The target is a gammaproteobacterial ATP-dependent Clp protease ATP-binding subunit.

Target sequence: MKTVLIIKGLRQKYEAHHDVRYTNKAIQAAVDLSVKYITDRHLPDKAIDVIDEAGAKTRLIAPSKRKKTINVSDIESVVAKIARIPEKNGF

Starting minibinder sequence: SALERTVAAAARLLRRGFRMLRAEIRATGNTDPDVQRALRRLRRHARRDEVEAGKTALSFLMSLSRDDRVFRVMVEFNRLLRRARRLRAAQ

Structure prediction before any mutation:
Amino acid sequence: MKTVLIIKGLRQKYEAHHDVRYTNKAIQAAVDLSVKYITDRHLPDKAIDVIDEAGAKTRLIAPSKRKKTINVSDIESVVAKIARIPEKNGF
Amino acid sequence: SALERTVAAAARLLRRGFRMLRAEIRATGNTDPDVQRALRRLRRHARRDEVEAGKTALSFLMSLSRDDRVFRVMVEFNRLLRRARRLRAAQ
Repeated sequence: MKTVLIIKGLRQKYEAHHDVRYTNKAIQAAVDLSVKYITDRHLPDKAIDVIDEAGAKTRLIAPSKRKKTINVSDIESVVAKIARIPEKNGF
Repeated sequence: SALERTVAAAARLLRRGFRMLRAEIRATGNTDPDVQRALRRLRRHARRDEVEAGKTALSFLMSLSRDDRVFRVMVEFNRLLRRARRLRAAQ
């Protein structure tokens, strides 16, 4: 399986491109959560899309408030958006 | 249609990414069997405008590339694929 090698090689490129750092847990979460929740795509593509989108979101924030570190919660937010995890209103 | 235009643009970037990666691999003399296999797959998908199928080979070769222009091509290609997926879902 080459997913780990591909992600390892691209991580630094995305960090430089978005001017961020990803925690190791964030990278692992991008893989794991995309497998679990993004079922219409395949690895490594879906994990790459998650990583890219999480980093890109920092450019929507004013420069003085930009976070430099992408953590697991950031990854969770992106996966929820991509997977369109529906709001459950069964209560 | 917007979907057809988006897929066509993605296909053009897939072909461009292939040509750029082929040039880099030739210039470095890389004979690694995995690299050569990925290049053959990318060529095949690029010639057939198979944008989804070509993405994995592109991602693998890009993870090894040191050319920032190739990375920028891949980022734009990925954006176009995400747009195409959204347009397709809206049909």

All structures and binding outcomes here are computed predictions rather than measurements.

The first step changes serine 59 to tryptophan and serine 63 to glycine in the binder's helix 3. The predicted advantage goes to the parent sequence, the best design so far, which is replaced only when a variant improves on it. Trp59 packs against the target's Leu10, Pro44 and Ile48, but Gly63 gives up serine's close fit against target Ile6, Gly9 and Leu10. The binder shifts, and its Met74 leaves target Tyr14.

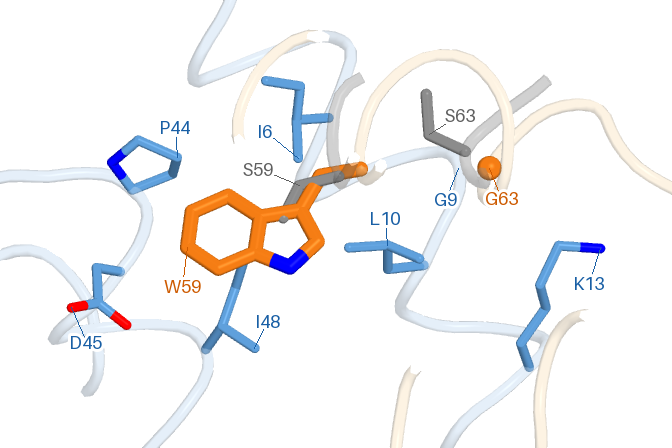
Serine 59 to tryptophan and serine 63 to glycine, with old side chains gray, new ones orange, and target residues, including Leu10 and Ile48, blue. These views use one predicted model apiece and draw its polar contacts as dashes; the description keeps to bonds found in a majority of the models.

Changing threonine 56 to asparagine, phenylalanine 60 to isoleucine and arginine 82 to proline gives worse predicted binding. Asn56 hydrogen-bonds to target Asp45, and Ile60 reaches target Met1 and Pro44. These gains are probably outweighed in helix 4, where proline removes salt bridges to target Asp49 and Asp52 and may distort the backbone.

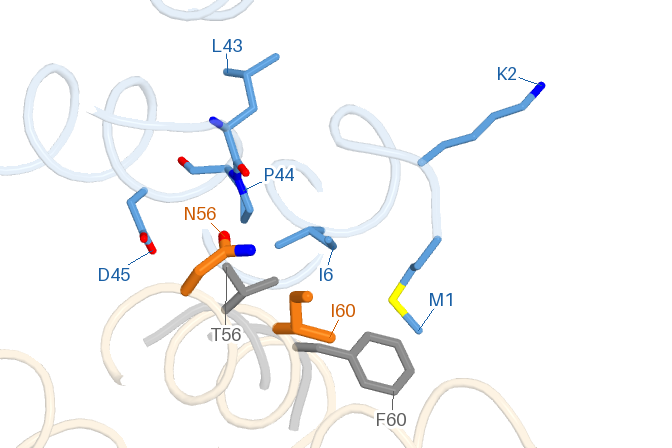
Phenylalanine 60 to isoleucine and threonine 56 to asparagine, near target Met1, Ile6, Pro44 and Asp45.

A variant changing glutamate 52 to phenylalanine and phenylalanine 60 to leucine is expected to bind about as well as the parent sequence. Binder position 52 makes no lasting contact either way, and leucine takes over the packing against target Ile6.

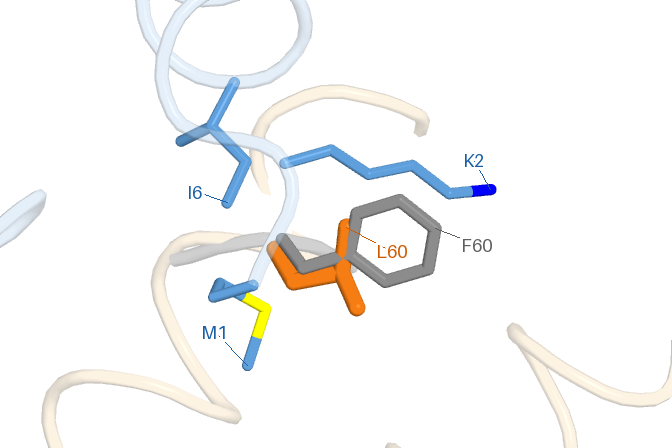
Phenylalanine 60 to leucine, beside target Met1, Lys2 and Ile6.

For histidine 45 to tyrosine with arginine 85 to tryptophan, the computed outcome is positive, and both changes are carried forward. Binder position 45, in helix 2, stays off the interface. In helix 4, Trp85 gives up a salt bridge to target Asp49 but lies against target Arg41 and Phe91, plausibly relieving repulsion between two arginines. The binder's Arg79 also gains a salt bridge to target Asp52.

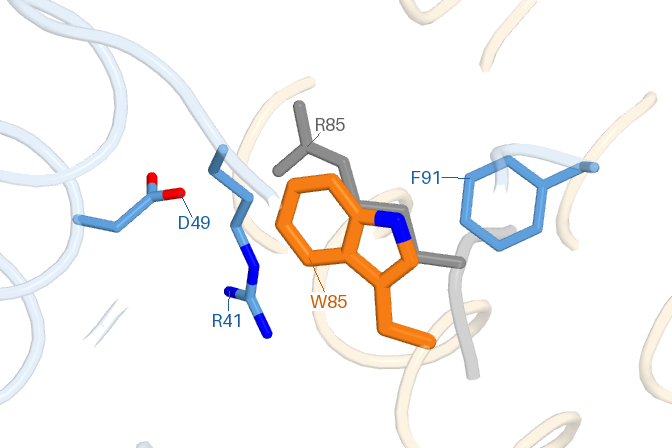
Arginine 85 to tryptophan, with target Arg41, Asp49 and Phe91.

The next step combines aspartate 34 to glutamate, phenylalanine 60 to tyrosine and methionine 62 to isoleucine. The predicted advantage goes to the variant, which becomes the parent sequence. Tyr60 keeps the contact with target Ile6 and adds target Lys2, which the longer Glu34 just reaches. Ile62, like methionine, only grazes target Leu10 and Lys13. This step alone cannot apportion the credit.

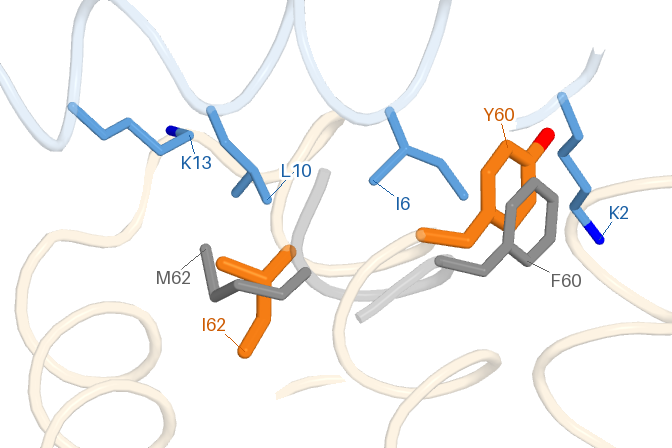
Phenylalanine 60 to tyrosine and methionine 62 to isoleucine, near target Lys2, Ile6, Leu10 and Lys13.

Changing phenylalanine 71 to threonine, in helix 4, makes predicted binding far worse. The ring spans the target's Lys13, Tyr14 and His17, whereas threonine no longer reaches Tyr14. A small polar side chain seems unable to cover this partly aromatic surface.

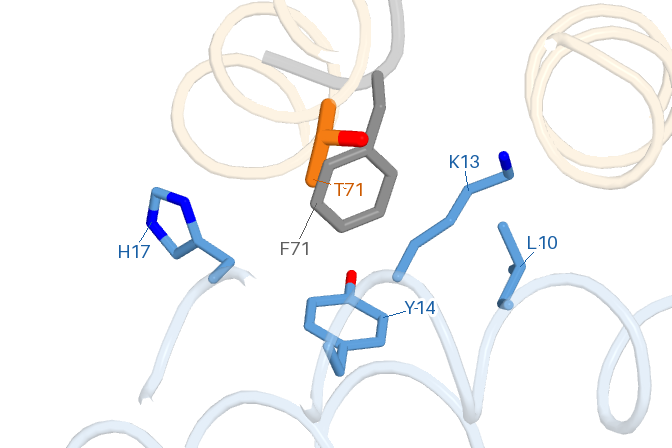
Phenylalanine 71 to threonine, facing target Lys13, Tyr14 and His17.

Next to the parent sequence, a variant changing lysine 55 to leucine and arginine 82 to tyrosine is expected to bind far worse. It cannot be placed reliably on the target, so its contacts are unknown. Both original residues pair with target Asp49, and Arg82 also with target Asp52 and Glu53, suggesting that this acidic patch needs some opposing charge.

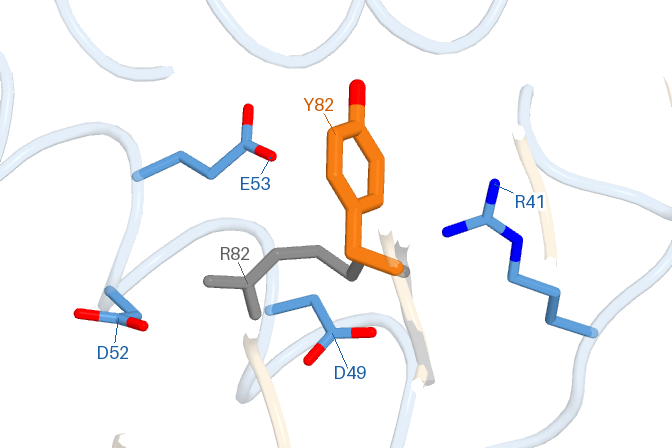
Arginine 82 to tyrosine, overlaid on the parent's pose, with target Asp49, Asp52 and Glu53.

The computed effect of methionine 74 to aspartate is strongly negative. From helix 4, methionine nestles against target Leu10 and Tyr14, while aspartate merely brushes the tyrosine. The likely costs are lost packing and a charge placed in hydrophobic surroundings.

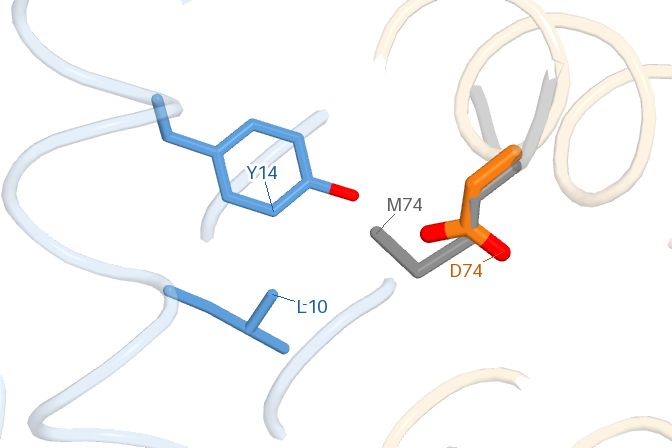
Methionine 74 to aspartate, beside target Leu10 and Tyr14.

With serine 63 to leucine, the parent sequence holds a large predicted advantage. Both residues meet target Ile6, Gly9 and Leu10, but the binder's Thr56 now leaves target Pro44, and its Leu3 and Val7 reach target Phe91. Extra bulk so close to the target helix may alter how the binder sits.

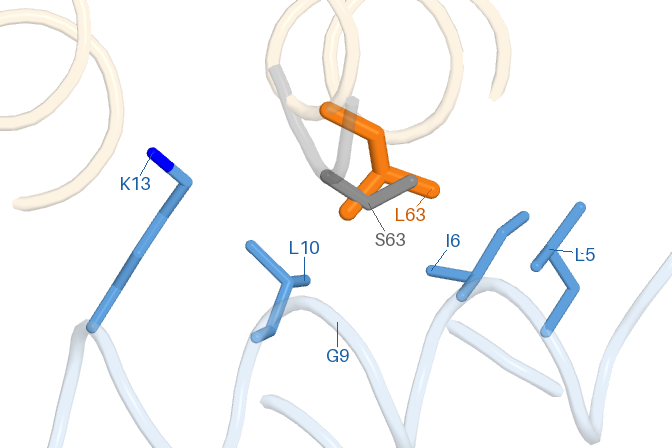
Serine 63 to leucine, opposite target Ile6, Gly9 and Leu10.

Changing phenylalanine 71 to glycine gives far worse predicted binding. The side chain covering target Lys13, Tyr14 and His17 is gone, and no dependable arrangement of the complex emerges. Together with the threonine result, this suggests that the ring is an anchor.

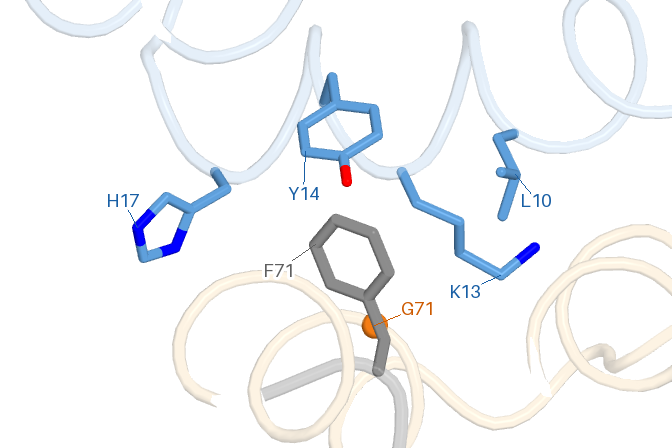
Phenylalanine 71 to glycine, with target Lys13, Tyr14 and His17.

The lysine 55 to alanine variant is expected to bind about as well as the parent sequence, which is retained. In helix 3, alanine loses the salt bridge to target Asp49 and most of the contact with target Asp45. That bridge appears dispensable, perhaps because the binder's Arg82 pairs with the same aspartate.

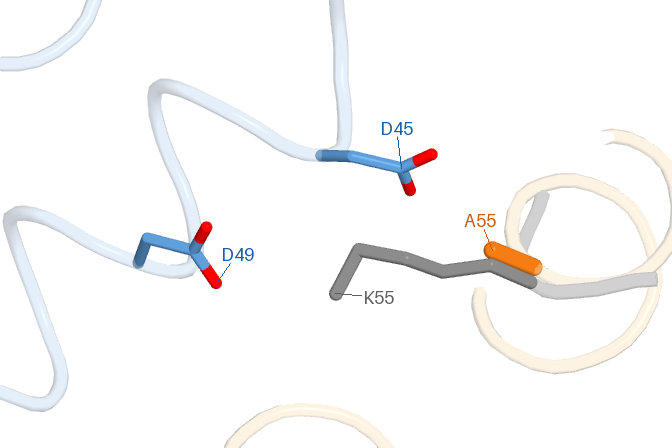
Lysine 55 to alanine, near target Asp45 and Asp49.

For serine 59 to aspartate, the computed outcome is strongly negative. Serine sits lightly among target Ile6, Leu10, Asp45 and Ile48. Aspartate presses against Ile48 and brings its charge close to Asp45, so repulsion and partial burial of the charge are plausible causes.

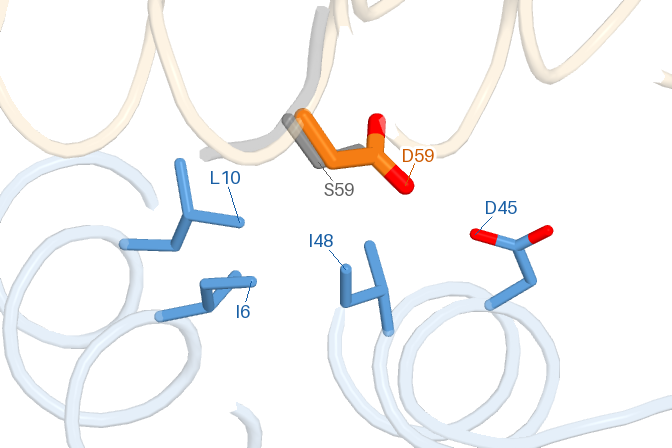
Serine 59 to aspartate, among target Ile6, Leu10, Asp45 and Ile48.

Another step changes tyrosine 60 to phenylalanine, asparagine 78 to glutamine and arginine 82 to lysine. The predicted advantage lies heavily with the parent sequence. Gln78 gains a hydrogen bond to target Tyr14, but Phe60 loses target Lys2, and Lys82 keeps none of the salt bridges to target Asp49, Asp52 and Glu53. Charge alone may not replace arginine's broad guanidinium group, although that change is not isolated.

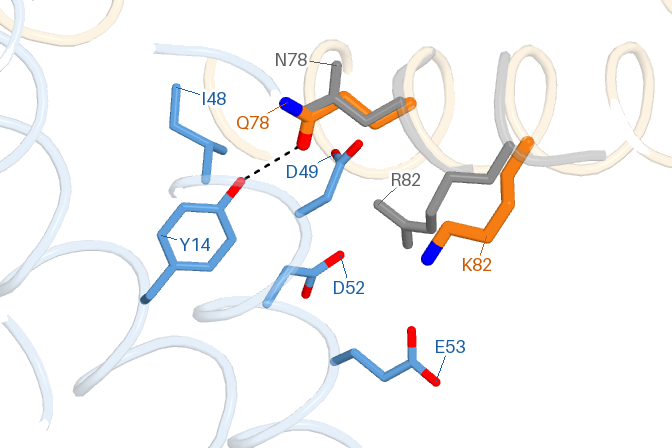
Arginine 82 to lysine and asparagine 78 to glutamine, with target Tyr14, Asp49, Asp52 and Glu53.

Changing serine 59 to arginine, tyrosine 60 to aspartate and arginine 82 to aspartate makes predicted binding far worse. The modelled placement is too uncertain to assign contacts. Charges beside target Ile6 and Leu10 could contribute, as could an acid facing the target's acidic patch.

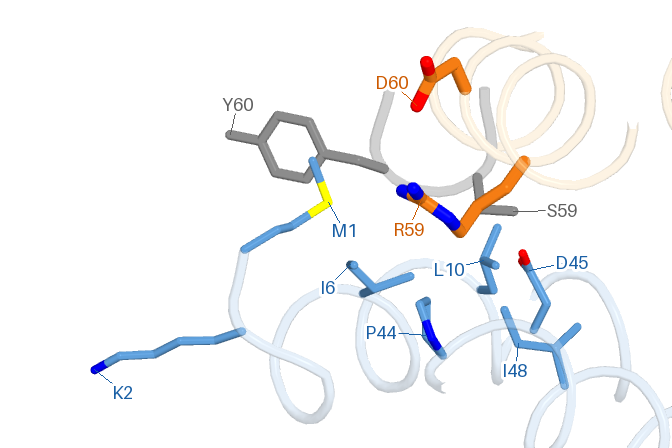
Serine 59 to arginine and tyrosine 60 to aspartate, near target Lys2, Ile6, Leu10 and Asp45.

Next to the parent sequence, the glutamate 34 to aspartate variant is predicted to bind about equally well, so glutamate stays. Only a glancing contact with target Lys2 disappears, suggesting that the earlier gain owes more to Tyr60, Ile62 or both.

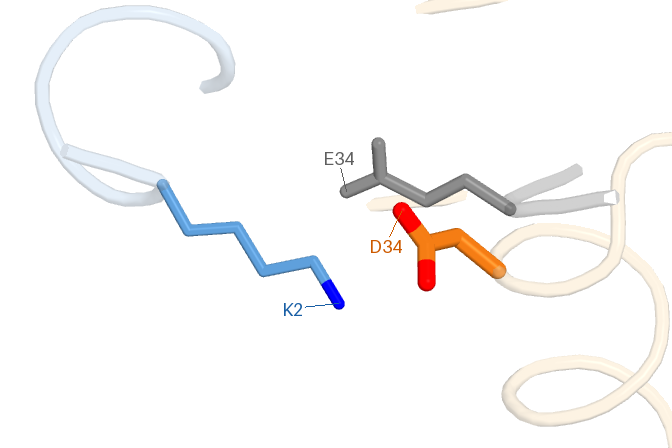
Glutamate 34 to aspartate, with target Lys2.

The computed effect of threonine 31 to aspartate, alanine 57 to serine and tryptophan 85 to arginine is negative. The first two positions have no stable target contact before or after. Arg85 replaces packing against target Arg41 with a nearby like charge, making it the likeliest cause.

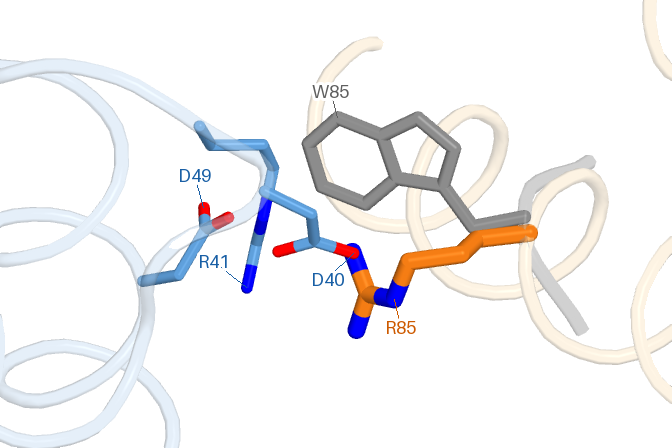
Tryptophan 85 to arginine, near target Asp40, Arg41 and Asp49.

With serine 59 to leucine and serine 63 to tryptophan, the predicted advantage goes to the parent sequence. Leu59 rests against the target's charged Asp45, and Trp63 trades target Gly9 for Leu5. The binder's Thr56 and Met74 lose target Pro44 and Leu10, respectively, as though the larger residues disturb neighbouring packing.

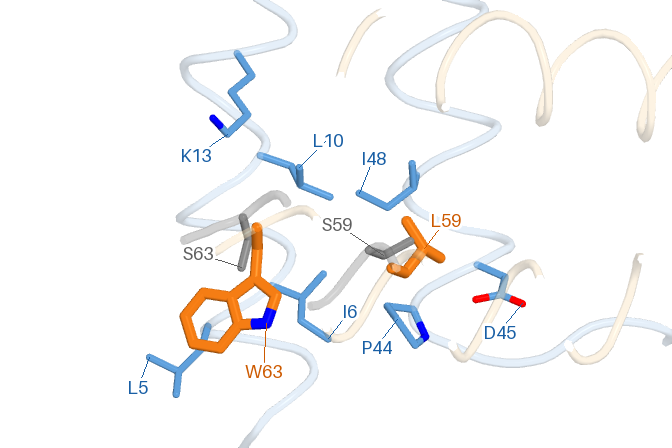
Serine 63 to tryptophan and serine 59 to leucine, with target Leu5, Ile6, Leu10 and Asp45.

Changing valine 70 to alanine gives better predicted binding, and the variant becomes the parent sequence. Neither residue holds a contact with the target, so the interface does not explain the gain. Alanine's greater helix propensity may help helix 4.

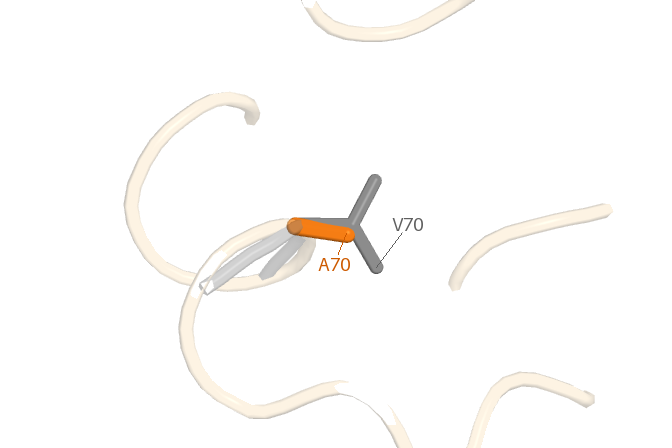
Valine 70 to alanine, with no target residue near enough to draw.

Next to this parent sequence, the lysine 55 to leucine variant is expected to bind worse. Leucine still touches target Asp45 but cannot pair with target Asp49, and the binder's Arg82 loses packing against target Glu53. Since alanine is tolerated in the earlier parent, the cost may come from hydrophobic bulk beside acidic residues more than from the missing bridge.

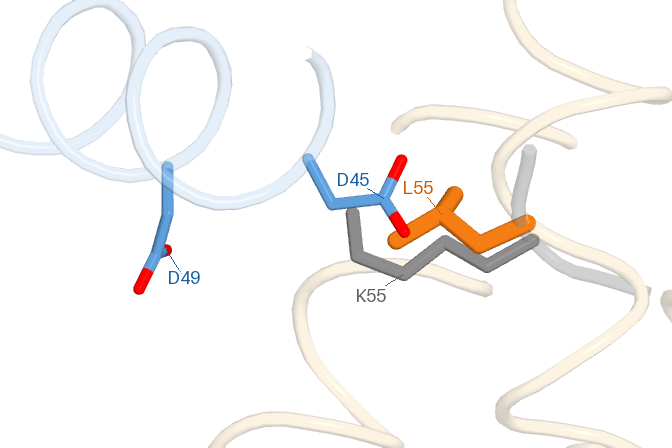
Lysine 55 to leucine, beside target Asp45 and Asp49.

The best design overall carries Glu34, Tyr45, Tyr60, Ile62, Ala70 and Trp85, and is predicted to bind far better than the start, with a confidently modelled interface.

Final sequence: SALERTVAAAARLLRRGFRMLRAEIRATGNTDPEVQRALRRLRRYARRDEVEAGKTALSYLISLSRDDRAFRVMVEFNRLLRRAWRLRAAQ

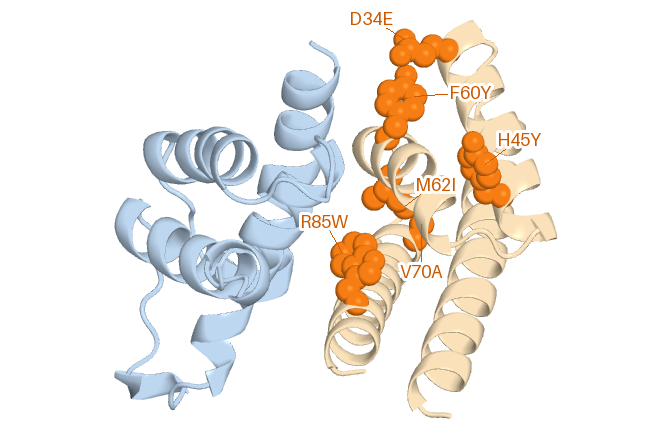
The final complex, with the target pale blue, the binder pale orange and side chains differing from the start as orange spheres.

The predictions favor a binder whose helices 3 and 4 cover the target's surface from Ile6 to His17 while offering positive charge to its acidic patch. The clearest needs are an aromatic ring at binder position 71, a hydrophobic side chain such as methionine at 74, and small serines at 59 and 63. Combined changes also support arginine at 82, facing target Asp49, Asp52 and Glu53, tryptophan at 85 against target Arg41, and tyrosine at 60 with isoleucine at 62. Alanine is preferred to valine at 70, while 55 accepts lysine or alanine. The predictions disfavor acids at 59 or 74, bulk at 63, a small residue at 71, leucine at 55 and, less certainly, positive charge beside target Arg41.